Biochemist: The target is a PB1 domain-containing protein from Pentapetalae: METVTPFASRKEMKTVTIKATYREDIIRFRVSLNCGIVELKEQVAKRLKLEIGTFDIKYLDDDHEWVLIACDADLQECIDVSRSSASNIIRVLVHEITSNLGSSRESSGE

The starting nanobody, numbered sequentially along its chain, is: QVQLVESGGGLVQPGRSLRLSCAASGYLFGELDFAWYRQAPGKQRELVASILDDGSTKYADSVKGRFTISRDNGKNTVYLQMNSLKPEDTAVYYCNVITYDYWGQGTQVTVSS

Predicted structure:
Amino acid sequence: METVTPFASRKEMKTVTIKATYREDIIRFRVSLNCGIVELKEQVAKRLKLEIGTFDIKYLDDDHEWVLIACDADLQECIDVSRSSASNIIRVLVHEITSNLGSSRESSGE
Amino acid sequence: QVQLVESGGGLVQPGRSLRLSCAASGYLFGELDFAWYRQAPGKQRELVASILDDGSTKYADSVKGRFTISRDNGKNTVYLQMNSLKPEDTAVYYCNVITYDYWGQGTQVTVSS
């Protein structure tokens, strides 16, 4: 009579797919609807081999404007916009915040 | 990098139709999201229509019901079907990959009697 709950693995409901573009690379991965910005940045950094703190992430909203995701609240708004448009895909652009070191880029030494 | 080549513009009478094509070269066409923009003389460039890689579309209010964006991933081409053309549709039309600030040279559409 012990009900083996038929399926212990039903926890993946309420996810969204991140389609991230960085330069020529496109990657896809899933996150929970309550994903935080730290987790999002860690996933992006790991998959694109970028260092945390060296890039920002913008999402494409339903008006086709690129909106910066700077904090958990921004990410929640991004997810909410995705849900109101019935899309299950959040499209993001990963842009490297490389301070432009100009002409003396690493050649000047160490 | 993706290269974009627009074609299909021309001079047409009001009420007629044109179909614009945007041939995209490059890897991963099926992963790209595309838009058509237009710019009339003296005006800012404006979004006309977009089509995302999942096939979802969006249109400016001024063209809804008259214009249809579509894509053919087998031909690496995005289309803009423009029906019931009006003089105010006169503009240079540009194809754009939404993720990049990268534009073709544009194709002129002129609607005039």

All structures and binding outcomes here are predictions, untested by experiment.

What does I98L do in the first trial?

Structural biologist: Ile98, in the binder's CDR3, rests against target Leu60. With leucine the modelled interaction gets stronger, so this becomes the baseline. Leu98 keeps that contact and adds a backbone hydrogen bond to target Trp66, which may outweigh contacts lost elsewhere.

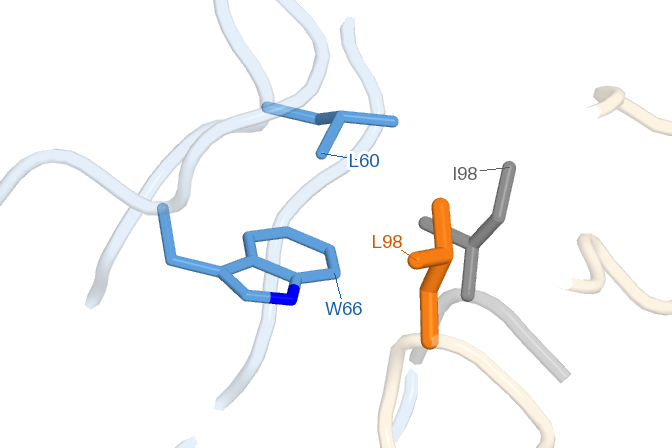
I98L beside target Leu60 and Trp66, with the old side chain gray, the new one orange and target residues blue. Only one of the repeated predictions is pictured each time, with dashes for its possible hydrogen bonds; only those that persist from model to model count as bonds in the text.

Biochemist: What about L52W with L98I?

Structural biologist: Binder Leu52, in CDR2, touches target Leu60, His64 and Arg91, while L98I undoes the previous mutation. Computed binding goes down and the baseline stays. No reliable complex emerges, so crowding by tryptophan is only a guess.

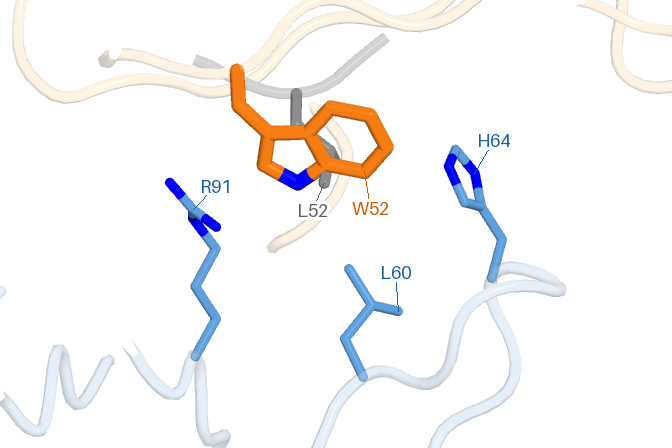
L52W beside target Leu60, His64 and Arg91.

Biochemist: And E31N with L52H?

Structural biologist: Alongside Leu52, this replaces CDR1's Glu31, which has a backbone hydrogen bond to target Lys19 and salt bridges to Lys19 and Arg28. The pair is computed to be very unfavorable and is dropped. The binder's placement becomes uncertain, perhaps partly through the lost negative charge.

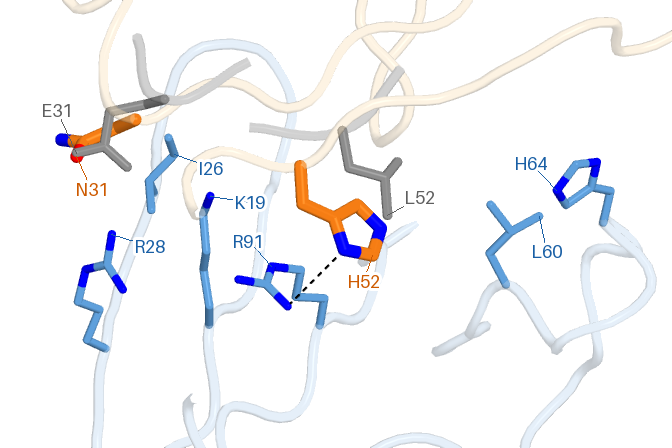
E31N and L52H near target Lys19, Arg28, His64 and Arg91.

Biochemist: How does L52F fare alone?

Structural biologist: Leu52 spans target Leu60, His64 and Arg91. The modelled interaction weakens, so leucine stays. Phenylalanine touches only Arg91, suggesting that its rigid ring fits these surroundings less well.

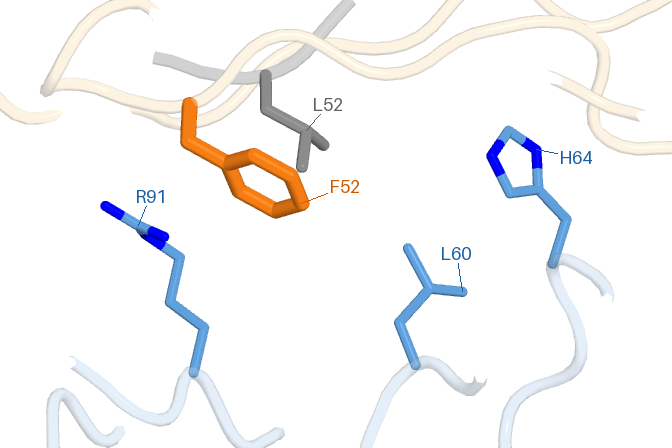
L52F with target Leu60, His64 and Arg91.

Biochemist: What happens with S56T and T99A?

Structural biologist: CDR2's Ser56 grazes target His64, and CDR3's Thr99 lies against target Thr21, Trp66 and Leu93. Computed binding goes up, and both mutations are kept. Thr56 remains peripheral, Ala99 retains only Thr21, and binder Tyr100 now meets target Glu24. A smaller residue may let CDR3 settle differently, but neither mutation is isolated.

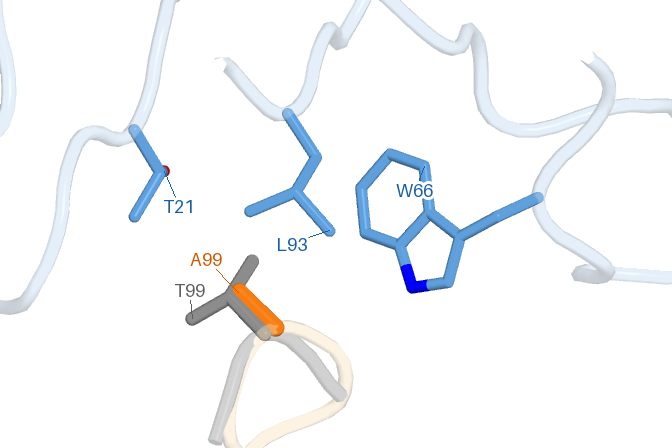
T99A beside target Thr21, Trp66 and Leu93.

Biochemist: And D53W with A99L?

Structural biologist: Asp53 in CDR2 forms salt bridges with target Lys19, Arg28 and Arg91; binder Ala99 touches target Thr21. This is expected to be a much weaker binder and is set aside. Its bound arrangement is unresolved, but trading a central acid for a bulky ring plausibly disrupts the charge pairing.

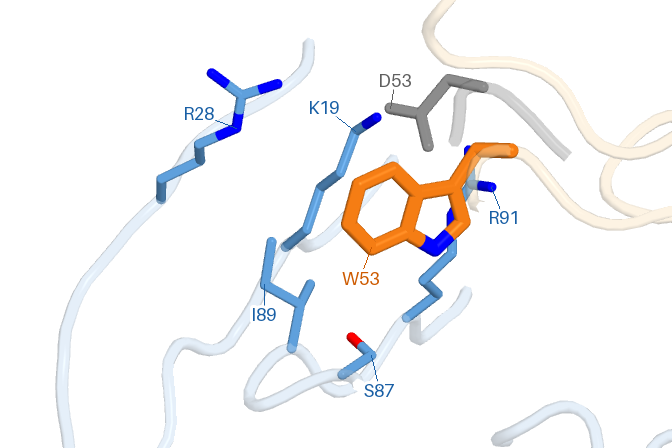
D53W among target Lys19, Arg28 and Arg91.

Biochemist: What do T57Q and K58L do?

Structural biologist: In CDR2, Thr57 brushes target His64 and Lys58 leans on it. Computed binding is essentially unchanged, so the baseline stands. Gln57 has no lasting contact, while Leu58 meets target Asp63 and His64, perhaps substituting for lysine's hydrocarbon stem.

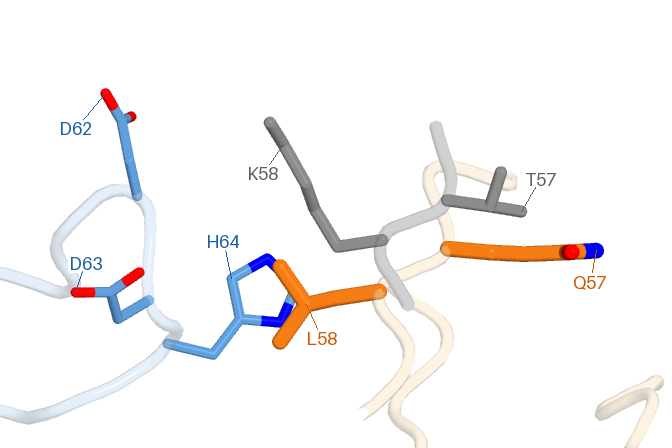
K58L and T57Q near target Asp62, Asp63 and His64.

Biochemist: How about L52Y, T56S, L98I and A99L together?

Structural biologist: Binder Leu52 now touches target His64 and Arg91, with Thr56 skimming His64. Binder Leu98 and Ala99 cover target Leu60, Trp66 and Thr21. The modelled interaction gets far weaker, and nothing is kept. Added bulk at 52 and 99 could be responsible, though there is no dependable structure to check.

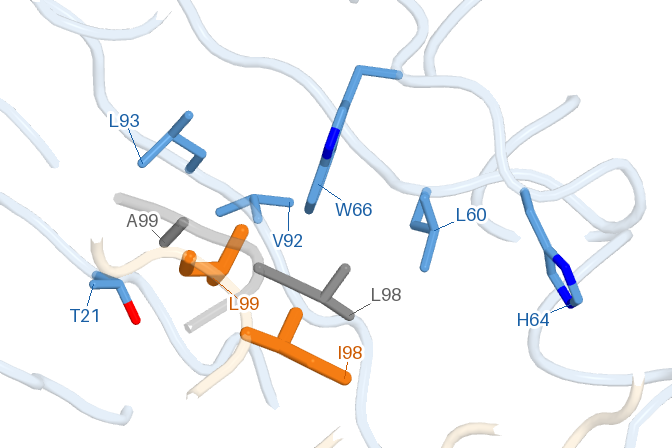
A99L and L98I near target Thr21, Leu60 and Trp66.

Biochemist: And E31A, L52D, A99E and D101G?

Structural biologist: Binder Glu31 engages target Lys19 and Arg28, Leu52 and Ala99 pack as before, and CDR3's Asp101 has no regular partner. Computed binding falls sharply, leaving the baseline in place. No clear binding mode remains, so acids added elsewhere apparently cannot replace a specific salt bridge and nonpolar packing.

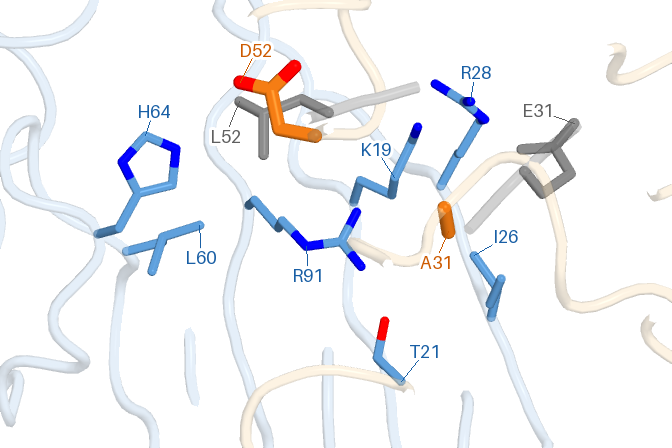
E31A and L52D near target Lys19, Arg28, His64 and Arg91.

Biochemist: What does Y100H do by itself?

Structural biologist: CDR3's Tyr100 lies against target Glu24. The mutation is computed to be unfavorable, so tyrosine stays. Histidine touches target Thr21 and hydrogen-bonds to the Arg23 backbone, contacts that don't explain the decline.

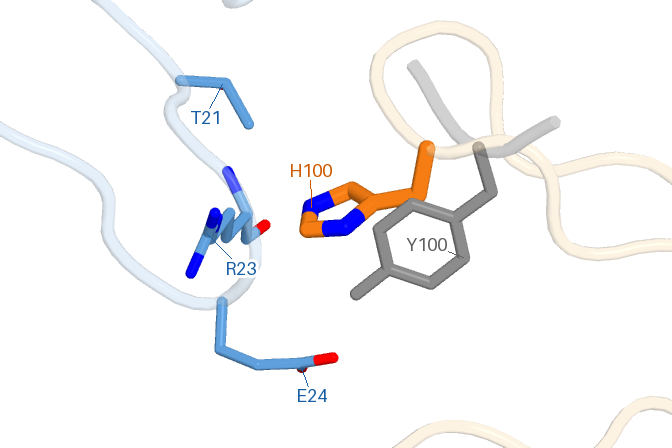
Y100H beside target Thr21, Arg23 and Glu24.

Biochemist: What of E31L, L52W, T56S and Y100R?

Structural biologist: The outgoing residues contact target Lys19 and Arg28 from CDR1, His64 and Arg91 from CDR2, and Glu24 from CDR3. A far weaker binder is expected, and the set is discarded. The complex is poorly defined; losing the acid while adding tryptophan's bulk may contribute.

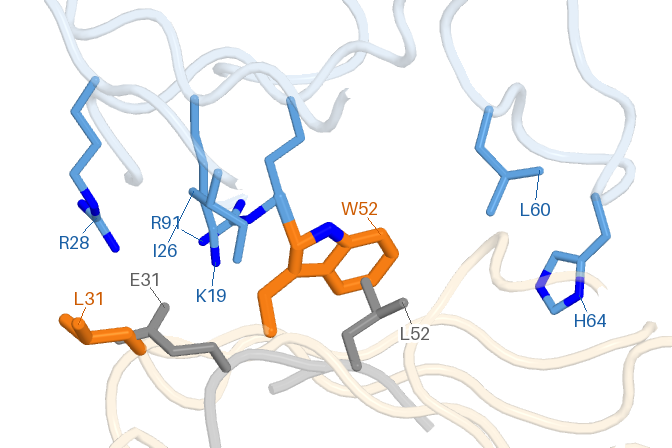
E31L and L52W near target Lys19, Arg28, His64 and Arg91.

Biochemist: And E31L with D33T?

Structural biologist: Both CDR1 acids make salt bridges, Glu31 to target Arg28 and Asp33 to target Lys19 and Arg91. Computed binding drops steeply, so both acids stay. The binder finds no convincing position, probably because neutral side chains cannot complement that basic patch.

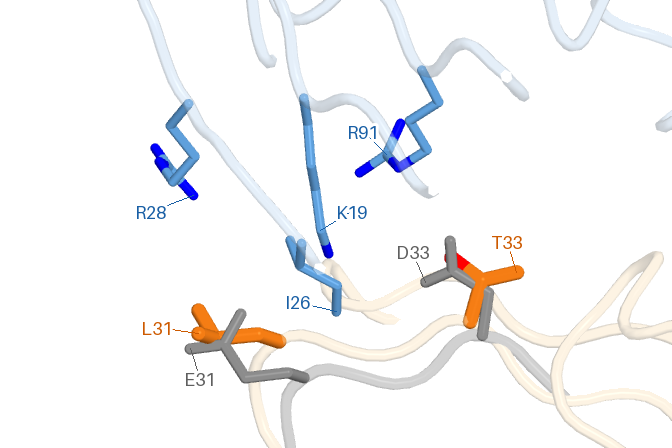
E31L and D33T facing target Lys19, Arg28 and Arg91.

Biochemist: What about E31D, L52F, L98I and Y100H?

Structural biologist: On the target, position 31 engages Lys19 and Arg28, 52 meets His64 and Arg91, 98 meets Leu60 and Trp66, and 100 touches Glu24. The modelled interaction gets stronger, and all four enter the baseline. Asp31 preserves glutamate's contacts, Phe52 reaches target Leu60 and Arg91, Ile98 shifts to target His64, and His100 meets target Thr21 and Arg23. Binder Lys58 gains a salt bridge to target Asp62. Phe52, Ile98 and His100 each fare worse in single comparisons, so context seems to matter, but no one mutation can take the credit.

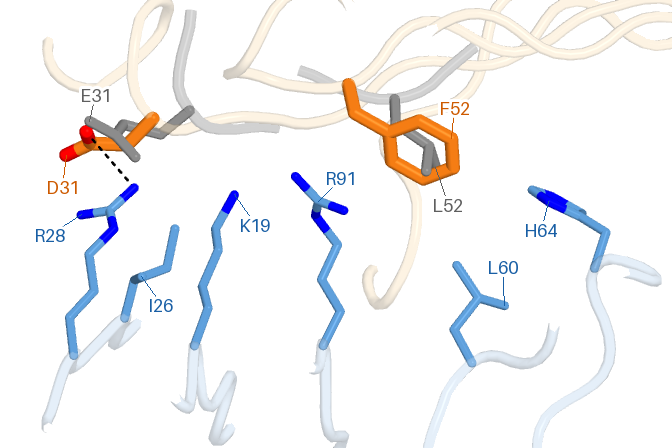
E31D and L52F near target Lys19, Arg28, Leu60 and Arg91.

Biochemist: How do D54Y and H100R fare?

Structural biologist: CDR2's Asp54 pairs with target Arg91, and binder His100 contacts target Thr21 and Arg23. The combination is computed to be highly unfavorable and is rejected. Tyr54 rests on target Ile89, while Arg100 gains a salt bridge and backbone hydrogen bond to target Glu24. Losing the Arg91 bridge may outweigh those gains.

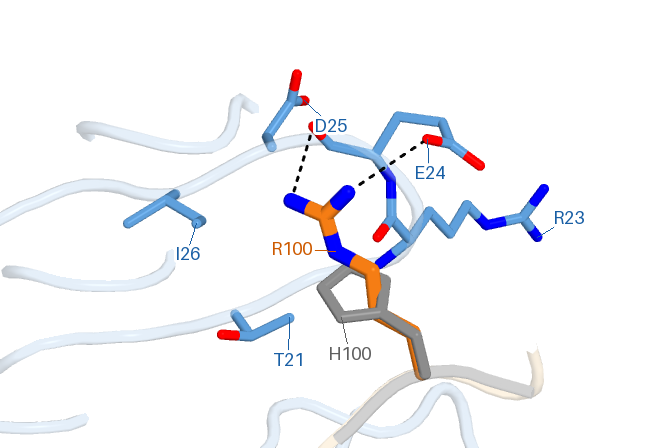
H100R beside target Arg23, Glu24 and Ile26.

Biochemist: And D31K with A99L?

Structural biologist: Binder Asp31 engages target Lys19 and Arg28, while Ala99 sits against target Thr21 and Trp66. Computed binding goes far down, and the baseline holds. Without a trustworthy complex, charge repulsion at 31 and crowding at 99 remain inferences.

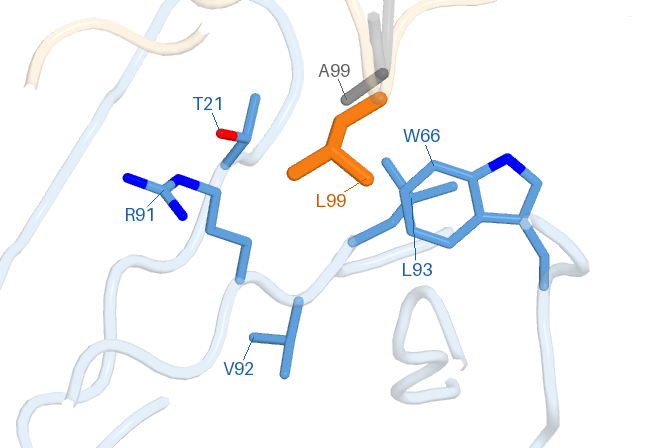
A99L near target Thr21, Trp66 and Leu93.

Biochemist: What does G30D do?

Structural biologist: Gly30 in CDR1 has no persistent target contact. The modelled interaction stays about level, and glycine is retained. Aspartate finds no partner either, suggesting that charge needs precise placement.

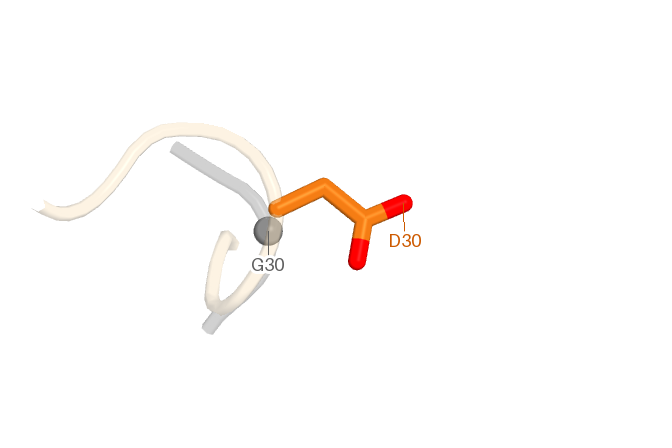
G30D, with no target residue close enough to draw.

Biochemist: And L28N with D101N?

Structural biologist: Neither Leu28 in CDR1 nor Asp101 in CDR3 consistently touches the target. The pair is computed to be favorable and joins the baseline. Neither asparagine makes a stable contact, so direct interactions don't explain the gain.

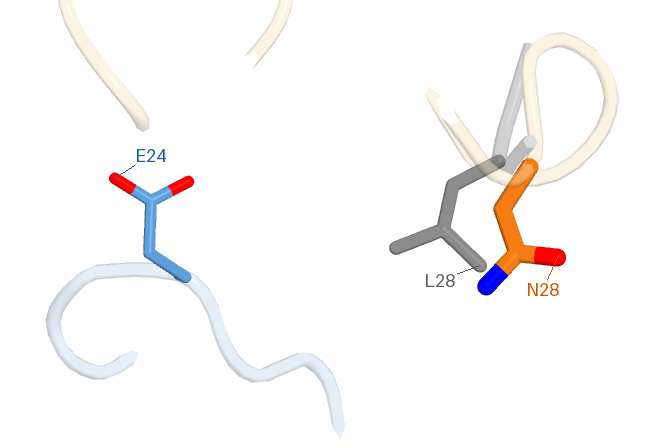
L28N with target Glu24.

Biochemist: What about N28L, F52L, T56R and H100F?

Structural biologist: Binder Asn28 and Thr56 lack steady partners, Phe52 touches target Leu60 and Arg91, and His100 now lies against target Thr21, Glu24 and Ile26. This is expected to be a much weaker binder and is not kept. Leu28 stays unengaged, Phe100 keeps histidine's contacts, and Leu52 loses target Leu60. Arg56 pairs with target Asp62 but approaches the positive Arg91, while binder Lys58 loses its own Asp62 bridge. Repulsion and reduced packing may both contribute.

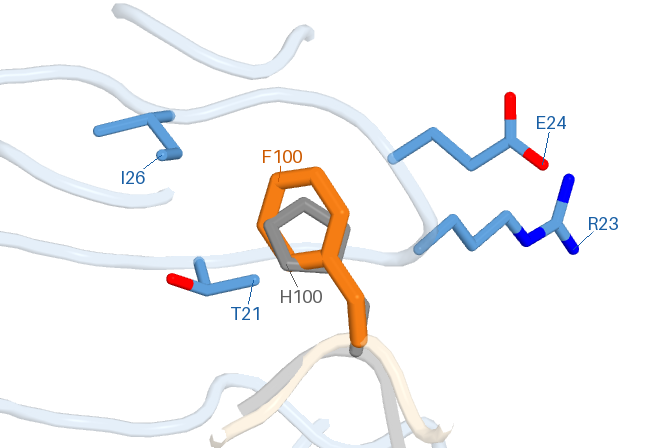
H100F beside target Thr21, Glu24 and Ile26.

Biochemist: Which design is best overall?

Structural biologist: The one carrying L28N, E31D, L52F, S56T, T99A, Y100H and D101N, predicted to bind far more strongly than the start: QVQLVESGGGLVQPGRSLRLSCAASGYNFGDLDFAWYRQAPGKQRELVASIFDDGTTKYADSVKGRFTISRDNGKNTVYLQMNSLKPEDTAVYYCNVIAHNYWGQGTQVTVSS

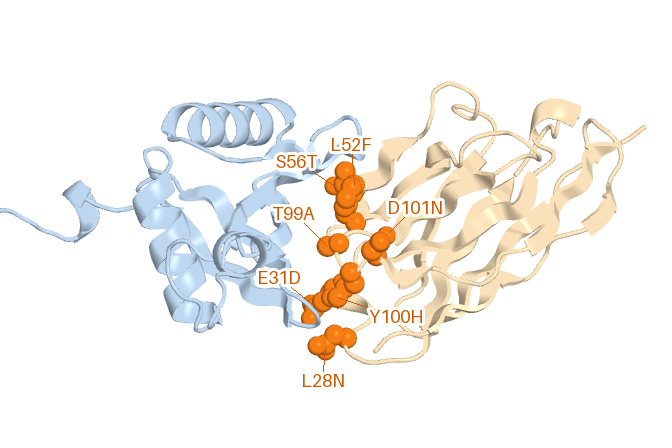
The final complex, with the target pale blue, the binder pale orange and side chains that differ from the start as orange spheres.

Biochemist: So what does this target want from a binder?

Structural biologist: The predictions favor acids at binder positions 31, 33, 53 and 54, facing the target's basic patch of Lys19, Arg28 and Arg91. Beside it, binder Phe52 packs against target Leu60 and Arg91, binder Leu47, Ser50 and Ile98 surround target His64, and binder Lys58 pairs with target Asp62. Leucine or phenylalanine suits 52, and leucine or isoleucine suits 98, depending on the other residues. In CDR3, the models prefer a small residue at 99, against target Thr21 and Trp66, and a polar ring at 100, near target Glu24, which also hydrogen-bonds to binder Tyr102.

They disfavor neutralizing or reversing those acids, tryptophan or polar residues at 52, and leucine at 99, and they caution against positive charge near target Arg91. These warnings all come from combined mutations, so each individual cost remains uncertain.